# Interface substitutions in a minibinder against an ATP synthase delta/epsilon protein

The target is the ATP synthase F1 complex delta/epsilon subunit N-terminal domain-containing protein from Kiritimatiellales.

Target sequence: MAKLLRVKLITPQEVAFDGTAVAVTIPAETGEMQVYQGHIPVLARIIKGIIRIENSKTFVVCFQADEGFFRVTPDEVSLLVDQVTPMSSGRS

Starting minibinder: SDELAEAIFKTIRQGLKLYMEDLEELSVKELNLLIDVIEYIIRFVKVFKANNPEQAEEADEMIEFLEKKKKKVKKARKKRKKEEQ

This is the structural model for those sequences.
Amino acid sequence: MAKLLRVKLITPQEVAFDGTAVAVTIPAETGEMQVYQGHIPVLARIIKGIIRIENSKTFVVCFQADEGFFRVTPDEVSLLVDQVTPMSSGRS
Amino acid sequence: SDELAEAIFKTIRQGLKLYMEDLEELSVKELNLLIDVIEYIIRFVKVFKANNPEQAEEADEMIEFLEKKKKKVKKARKKRKKEEQ
């Protein structure tokens, strides 16, 4: 039974996403990382890649990011990136 | 913009707290990763400062805080490298 993460995607100019998700996929410097509720706390760098935010309705929101950092707690993911480009098609 | 600043600075402070209280327990590899993320966070706050001049004093205080934390992490790394010889 999946619980929800609270997810914020933040740039130096704005909060680009503020919502909930079942899973977040992050291009971390140590390798791609998939986060669900209950994940141990982490602070790490984001490298160039795609941030994937998966909500409970099988609806996926993707963002192209260059550089950033992120913080994980069991209930929250905060992603702070230089800039983001939403990916309307969600190409796989 | 007060909400944006709060979100950014709270994330930074709470994220660093994870590691700063127990630096002696981190490996050289983990200390390198922490230095790298702190260096990136400093750059991020500088960009925030440029985009939010009304928050410039608070941003400068955060940068100073981060530089001090980076120094502490570098000292811990030097000590751990000696212990691993």
């Amino acid at each position: 039974m999946a619980k929800l993460l609270r997810v914020k995607l933040i740039t130096p100019q704005e909060v680009a996403f503020d919502g909930t998700a079942v899973a977040v996929t992050i291009p971390a410097e140590t390798g791609e990382m998939q986060v669900y509720q209950g994940h141990i706390p982490v602070l790490a760098r984001i490298i160039k890649g795609i941030i994937r935010i998966e909500n409970s309705k099988t609806f996926v929101v993707c963002f192209q990011a260059d550089e950033g950092f992120f913080r994980v707690t069991p209930d929250e993911v905060s992603l702070l990136v230089d800039q983001v480009t939403p990916m309307s098609s969600g190409r796989s | 913009s007060d909400e944006l600043a709060e979100a950014i600075f709270k994330t930074i402070r709470q994220g660093l707290k994870l590691y700063m209280e127990d630096l002696e327990e981190l490996s050289v590899k983990e200390l390198n990763l922490l230095i790298d993320v702190i260096e990136y966070i400093i750059r991020f706050v500088k960009v925030f400062k440029a985009n939010n001049p009304e928050q410039a004093e608070e941003a400068d205080e955060m940068i100073e805080f981060l530089e001090k934390k980076k120094k502490k992490v570098k000292k811990a790394r030097k000590k751990r490298k000696k212990e691993e010889q």

All structures and binding outcomes described here are computed predictions, not measurements.

## The helix 2 face

The first mutant combines L33I, Y40N and F44D in binder helix 2. L33 grazes target E29, Y40 lies against target R45, G68 and F69 and hydrogen-bonds to D82 and the E67 backbone, and F44 covers target T11, P12, F69, L80 and V81. Predicted affinity decreases sharply, so the starting design remains the incumbent, the best design so far. The mutant cannot be placed reliably on the target. Replacing two aromatic rings with small polar groups probably removes much of the hydrophobic contact.

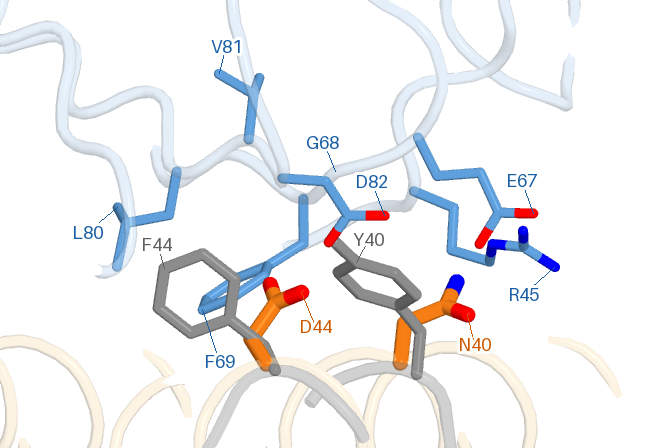
F44D and Y40N laid onto the earlier pose near target F69, L80 and D82, with old side chains gray, new ones orange and target residues blue. These views use one predicted model apiece and draw its polar contacts as dashes; only those that persist from model to model count as bonds in the text.

Y19R, V37I and Y40W alter the same tyrosine and two other binder residues. Loop residue Y19 touches target L43 and hydrogen-bonds to its backbone, while V37 rests on target L43, A44 and R45. Computed binding goes down. R19 still touches target L43, I37 adds target F69, and W40 reaches target L80 and V81. The hydrogen bonds of both tyrosines disappear, however, and the added bulk may not compensate.

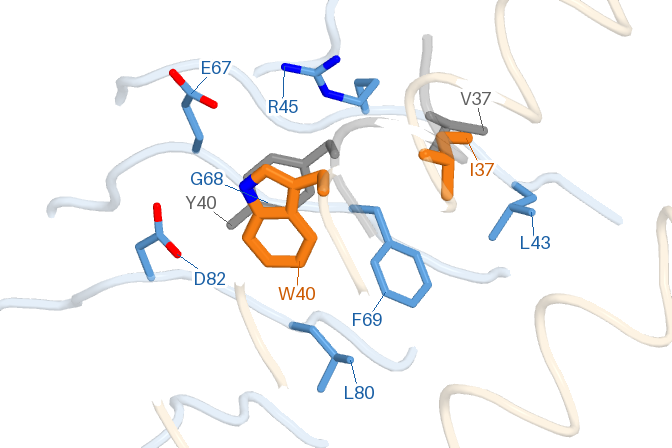
Y40W and V37I beside target L43, R45, F69, L80 and D82.

## The rim near target P12 and the adjoining strands

I8Q and F48K replace a helix 1 isoleucine that contacts target I10 and L80 and a helix 2 phenylalanine that contacts target P12. The pair is predicted to be strongly deleterious. The binder shifts, leaving Q8 only brushing target P12 to E14 and K48 without a consistent partner. Polar side chains seem poorly suited to this largely nonpolar surface.

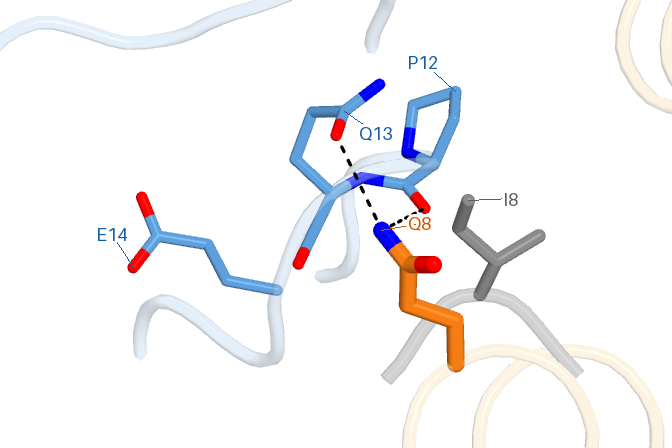
I8Q near target P12, Q13 and E14, with the old binder laid onto the new pose.

L4I, I8F and F48Y revisit those positions and add binder L4, which lies against target Q13 and E14. Predicted affinity decreases greatly. In a shifted pose, F8 retains target I10 but not L80, while I4 and Y48 only skim target V15 and P12, respectively. Since the side chains remain largely hydrophobic, shape probably matters here as well.

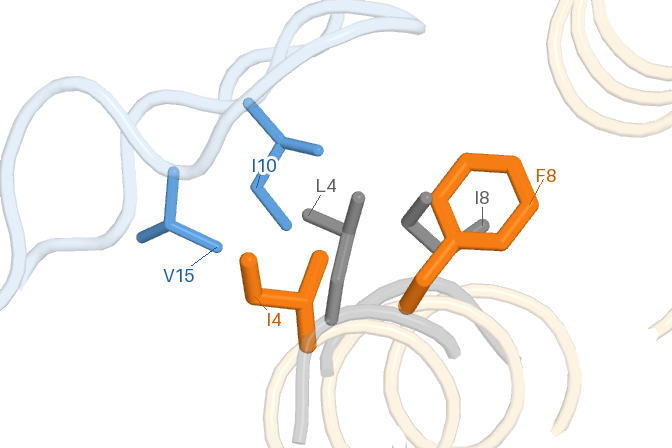
L4I and I8F near target I10 and V15, with the old binder laid onto the new pose.

L4V shortens the leucine beside target Q13 and E14, and F44W enlarges the ring over target P12, F69 and L80. The combination is predicted to be neutral, and the incumbent stands. V4 touches target V15. W44 keeps the phenylalanine's contacts, adds target I10 and hydrogen-bonds to the target V81 backbone, suggesting that this site has room for a larger aromatic group.

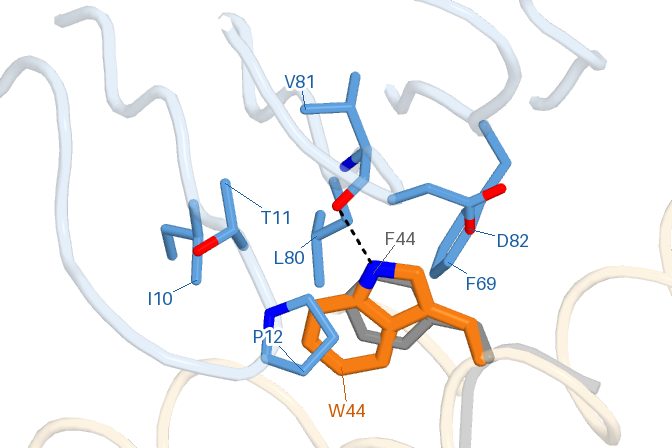
F44W among target I10, P12, F69, L80 and V81.

L4N changes that leucine again, while I41F replaces a helix 2 isoleucine resting on target F69. Computed binding falls. N4 hydrogen-bonds to the target P12 backbone, and F41 contacts target L80 instead of F69. Binder I8, T11 and I12 lose target L80, R71 and F69, respectively, so the new contacts may come at the expense of helix 1 packing.

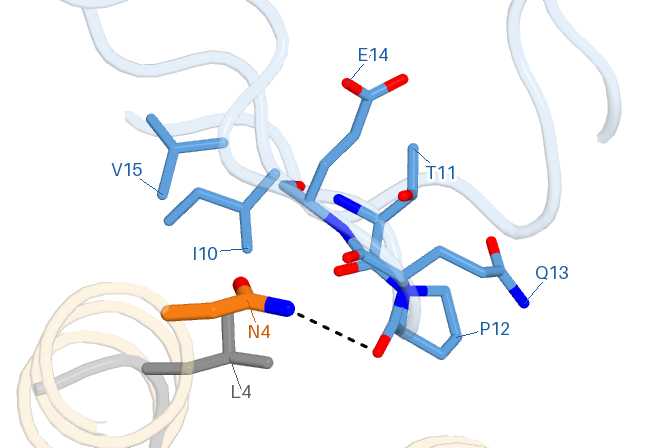
L4N beside target P12, Q13, E14 and V15.

In the L18I and F44R mutant, the replaced residues are a loop leucine touching target P41 and V42 and the phenylalanine spanning target P12, F69 and L80. Predicted affinity drops steeply. I18 touches target P41 and T73. R44 forms a salt bridge with target D82 but gives up the ring's packing, apparently a poor exchange.

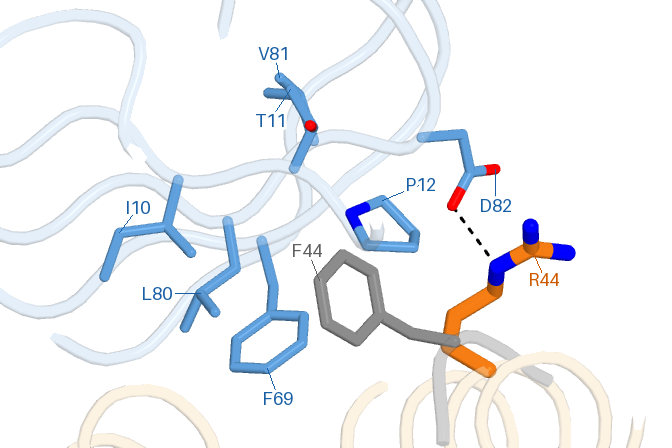
F44R near target P12, F69, L80 and D82.

F44N and F48M replace two binder rings that share target P12. They are predicted to be highly deleterious. The binder moves, with N44 retaining only target P12 and M48 scarcely reaching it. Asparagine is probably too small and polar to cover the neighboring hydrophobic patch.

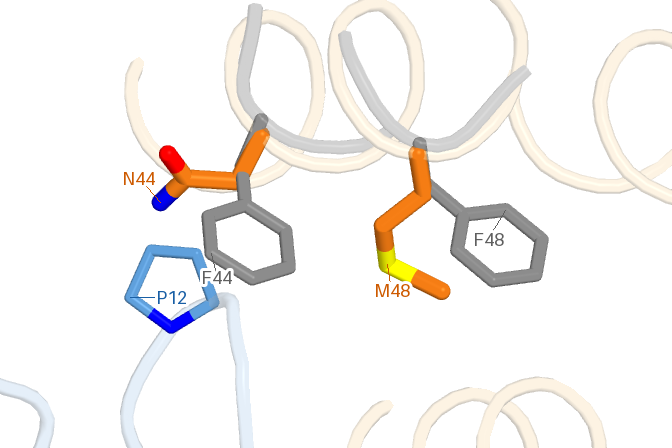
F44N and F48M at target P12, with the old binder laid onto the new pose.

## The surface around target L43 and R71

D36E, V37H and F44L run along helix 2. D36 forms a salt bridge with target R45, V37 meets target L43 to R45, and F44 covers the patch around target L80. Computed binding goes down markedly. E36 loses the salt bridge, H37 trades target R45 for F69, and L44 touches only target L80 and D82. Both lost charge pairing and reduced coverage could contribute.

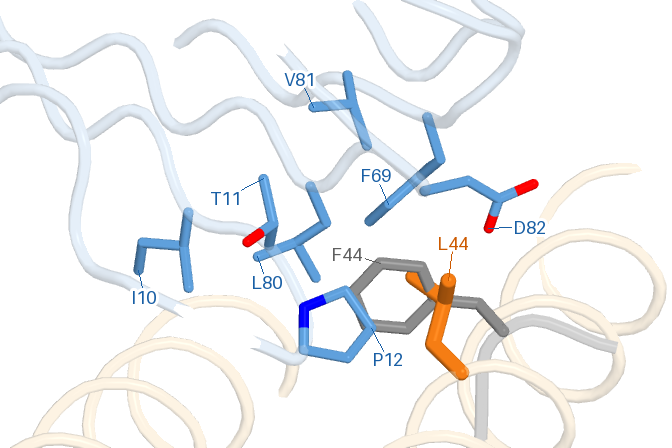
F44L near target P12, F69, L80 and D82.

V37A trims the valine facing target L43, A44 and R45, and E84D changes a helix 3 residue with no stable target contact. Predicted affinity increases, and this mutant becomes the incumbent, carrying both substitutions forward. The pose shifts: A37 and binder L33 each contact target L43 and F69, and binder T11 meets target I10, although binder I8 loses target I10 and L80. D84 still has no partner. The smaller alanine plausibly lets helix 2 settle differently, but neither substitution is tested alone.

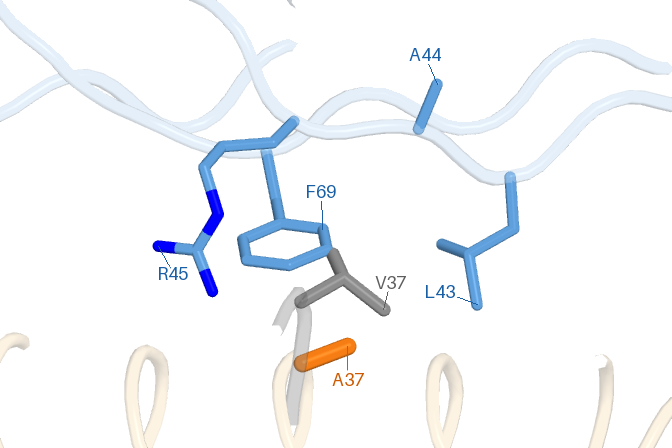
V37A facing target L43, A44, R45 and F69.

G15F, L18D and M20E alter the end of helix 1 and the following loop. In the incumbent's pose, G15 grazes target R71, L18 lightly touches target R71 and T73, and M20 has no consistent contact. The set is predicted to be beneficial, and all three substitutions pass into a new incumbent. F15 lies across target L43, F69, F70, R71 and L80. D18 forms a salt bridge with target R71, which also gains a hydrogen bond from binder Y19, while E20 remains unengaged. The ring probably fills space that glycine leaves empty and the aspartate complements the arginine's charge, though their contributions cannot be separated.

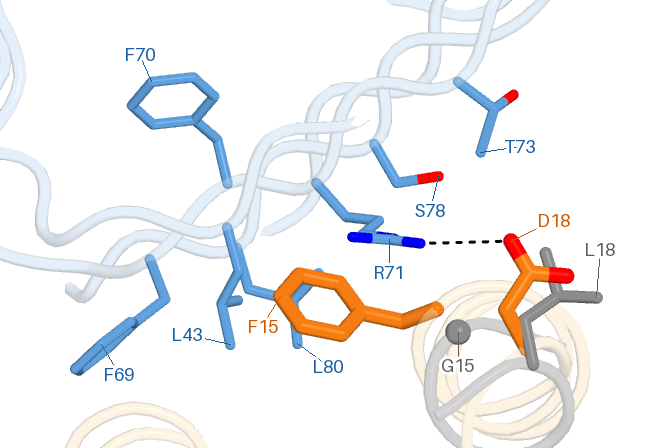
G15F and L18D near target L43, F69, F70, R71 and L80.

## The patch around target L80 and its borders

A37L enlarges the alanine on target L43 and F69, and F44Q replaces the ring that now covers target I10, T11, P12 and L80. Computed binding declines relative to the new incumbent. L37 keeps the alanine's partners, Q44 retains only target P12, and binder Y19 loses target R71. Reduced hydrophobic coverage at binder position 44 is a likely cause, perhaps compounded by bulk at 37.

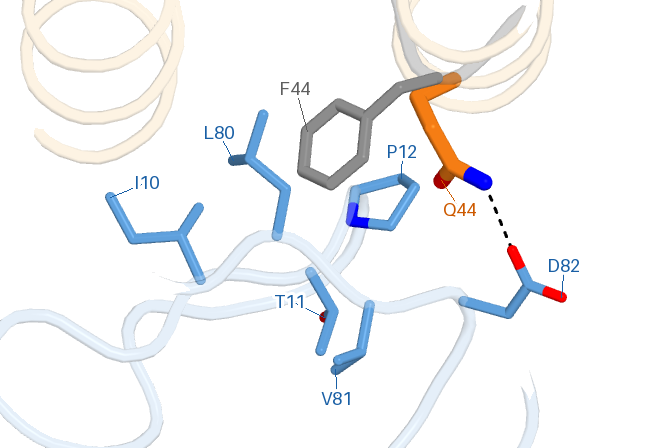
F44Q near target I10, T11, P12 and L80.

The next mutant carries F15M, Y40F and M62F. F15 spans target L43, F69 to R71 and L80; Y40 contacts target G68, F69, L80 and V81 and hydrogen-bonds to D82; M62, in helix 3, has no stable target contact. Predicted affinity is essentially unchanged, and the incumbent is retained. M15 touches target F70, R71, S78 and L80, F40 keeps the tyrosine's packing without its hydrogen bonds, and F62 finds no partner. The ring at binder position 40 may therefore matter more than its hydroxyl.

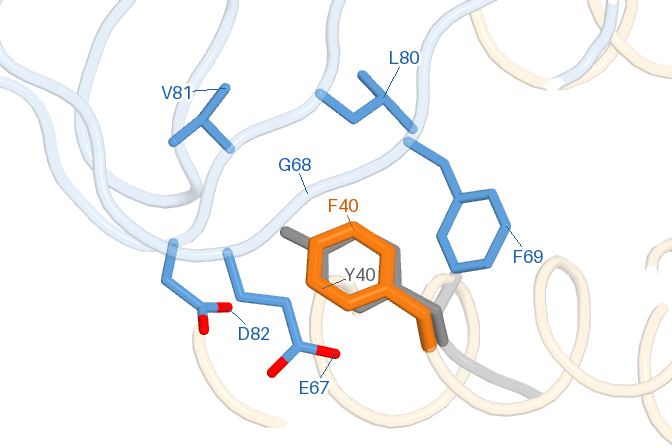
Y40F beside target G68, F69, L80, V81 and D82.

L4F, Y19W and L33Y introduce larger side chains where L4 meets target Q13 and E14, Y19 hydrogen-bonds to target R71, and L33 touches target L43. The combination is predicted to be deleterious. F4 adds target P12 and V15, W19 moves to target V42 and L43, and Y33 hydrogen-bonds to target E29 and the R45 backbone. These gains leave the result poorly explained, although losing the tyrosine's bond to target R71 may contribute.

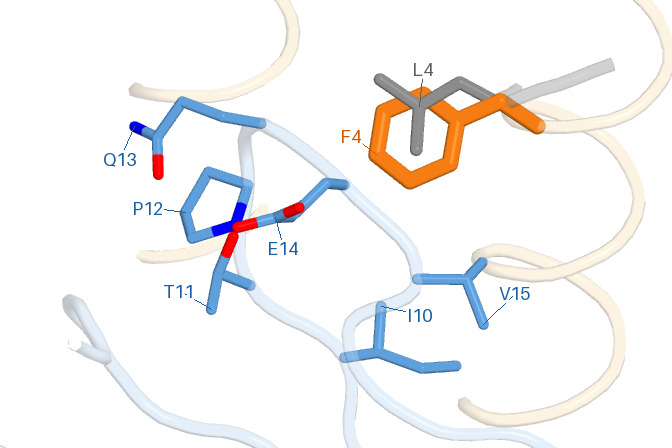
L4F alongside target P12, Q13, E14 and V15.

Y40L and F44L put leucines in place of the two helix 2 rings that share target L80. Computed binding goes down substantially. L40 touches target E67, G68 and F69 but loses target L80, V81 and the bonds to D82. L44 exchanges target I10 and T11 for V81 and D82. A new salt bridge between binder R43 and target E67 does not rescue the mutant. Leucine, though hydrophobic, probably cannot reproduce a ring's broad, flat contact.

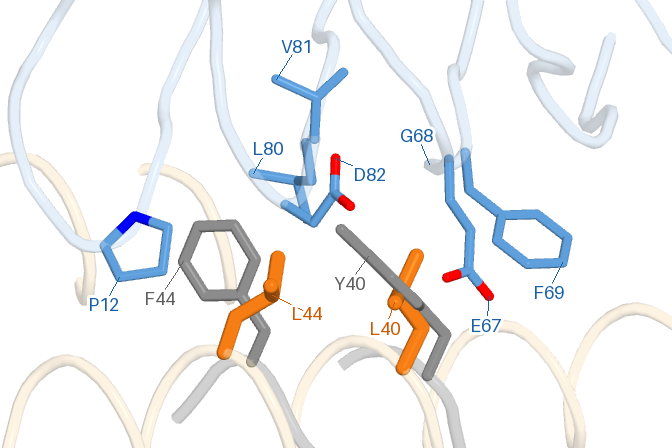
Y40L and F44L near target P12, E67, F69, L80 and D82.

L4Y and T11Q change the helix 1 leucine beside target Q13 and E14 and the threonine on target I10. Predicted affinity decreases. Y4 hydrogen-bonds to the target backbone from T11 to E14, while Q11 touches target K8 and I10 and hydrogen-bonds to S78. The contacts do not explain the decrease, although exposed hydrogen bonds often gain little over bonds to water.

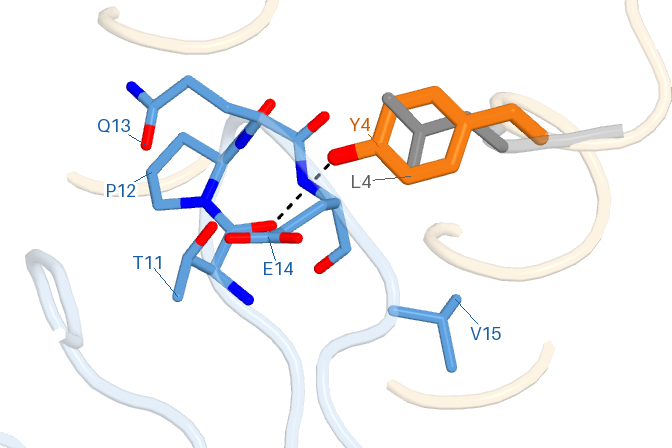
L4Y beside target T11, P12, Q13, E14 and V15.

Y19Q and F44E replace the loop tyrosine bonded to target R71 and the ring over target I10, P12 and L80. The pair is predicted to be severely deleterious. No dependable bound pose emerges, so new contacts cannot be assigned. Placing a carboxylate against this hydrophobic patch is likely to be costly.

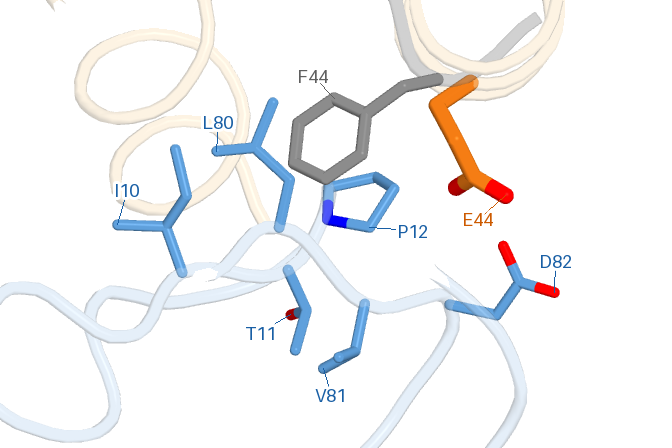
F44E laid onto the earlier pose near target I10, P12, L80 and D82.

L34I and Y40H alter a leucine touching target L43 and the tyrosine between target F69, L80 and D82. Computed binding goes down. I34 hardly reaches target L43. H40 keeps a hydrogen bond to target D82 but loses target L80 and V81, and binder Y19 loses target R71. The result suggests that this hydrogen bond cannot stand in for nonpolar packing.

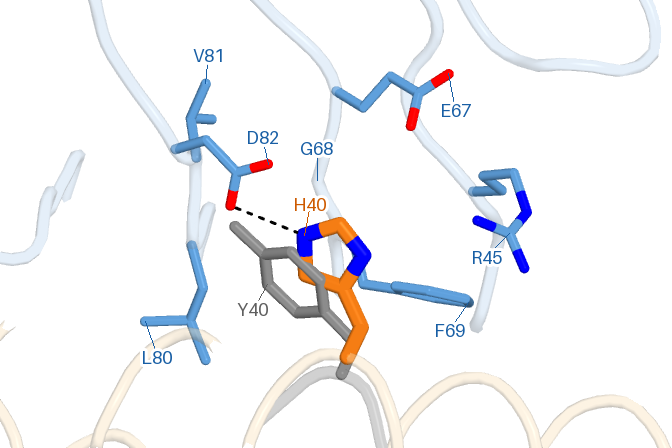
Y40H near target E67, G68, F69, L80 and D82.

## The interface as a whole

The best design overall carries G15F, L18D, M20E, V37A and E84D. Its predicted binding is far better than that of the starting design, and its interface is modelled with confidence.

Final sequence: SDELAEAIFKTIRQFLKDYEEDLEELSVKELNLLIDAIEYIIRFVKVFKANNPEQAEEADEMIEFLEKKKKKVKKARKKRKKEDQ

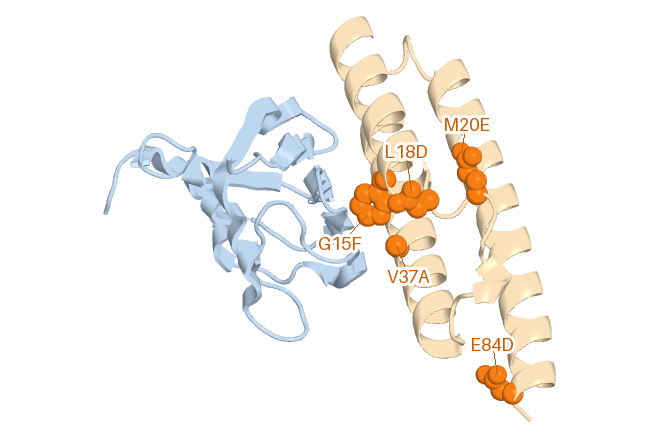
The whole final complex, with the target pale blue, the binder pale orange and side chains that differ from the start as orange spheres.

The predictions favor a binder that covers target I10, P12, L43, F69 and L80 with well-fitted hydrophobic side chains, chiefly at binder positions 15, 40 and 44. Because every mutant combines substitutions, individual preferences are inferences. Position 44 favors phenylalanine or tryptophan, position 40 tyrosine or phenylalanine, and position 15 phenylalanine, with methionine apparently tolerated. Position 37 does best with alanine, alongside leucines at 33 and 34 that meet target L43.

Around this core, the favored design pairs binder D18 and Y19 with target R71, and binder D36 with target R45. It also keeps binder L4, I8 and F48 along the rim from target I10 to E14. The predictions disfavor charged or small polar residues at binder positions 8, 40, 44 and 48, leucine in place of the rings at 40 and 44, and extra bulk at 37. Additional hydrogen bonds at the rim do not reliably raise computed binding.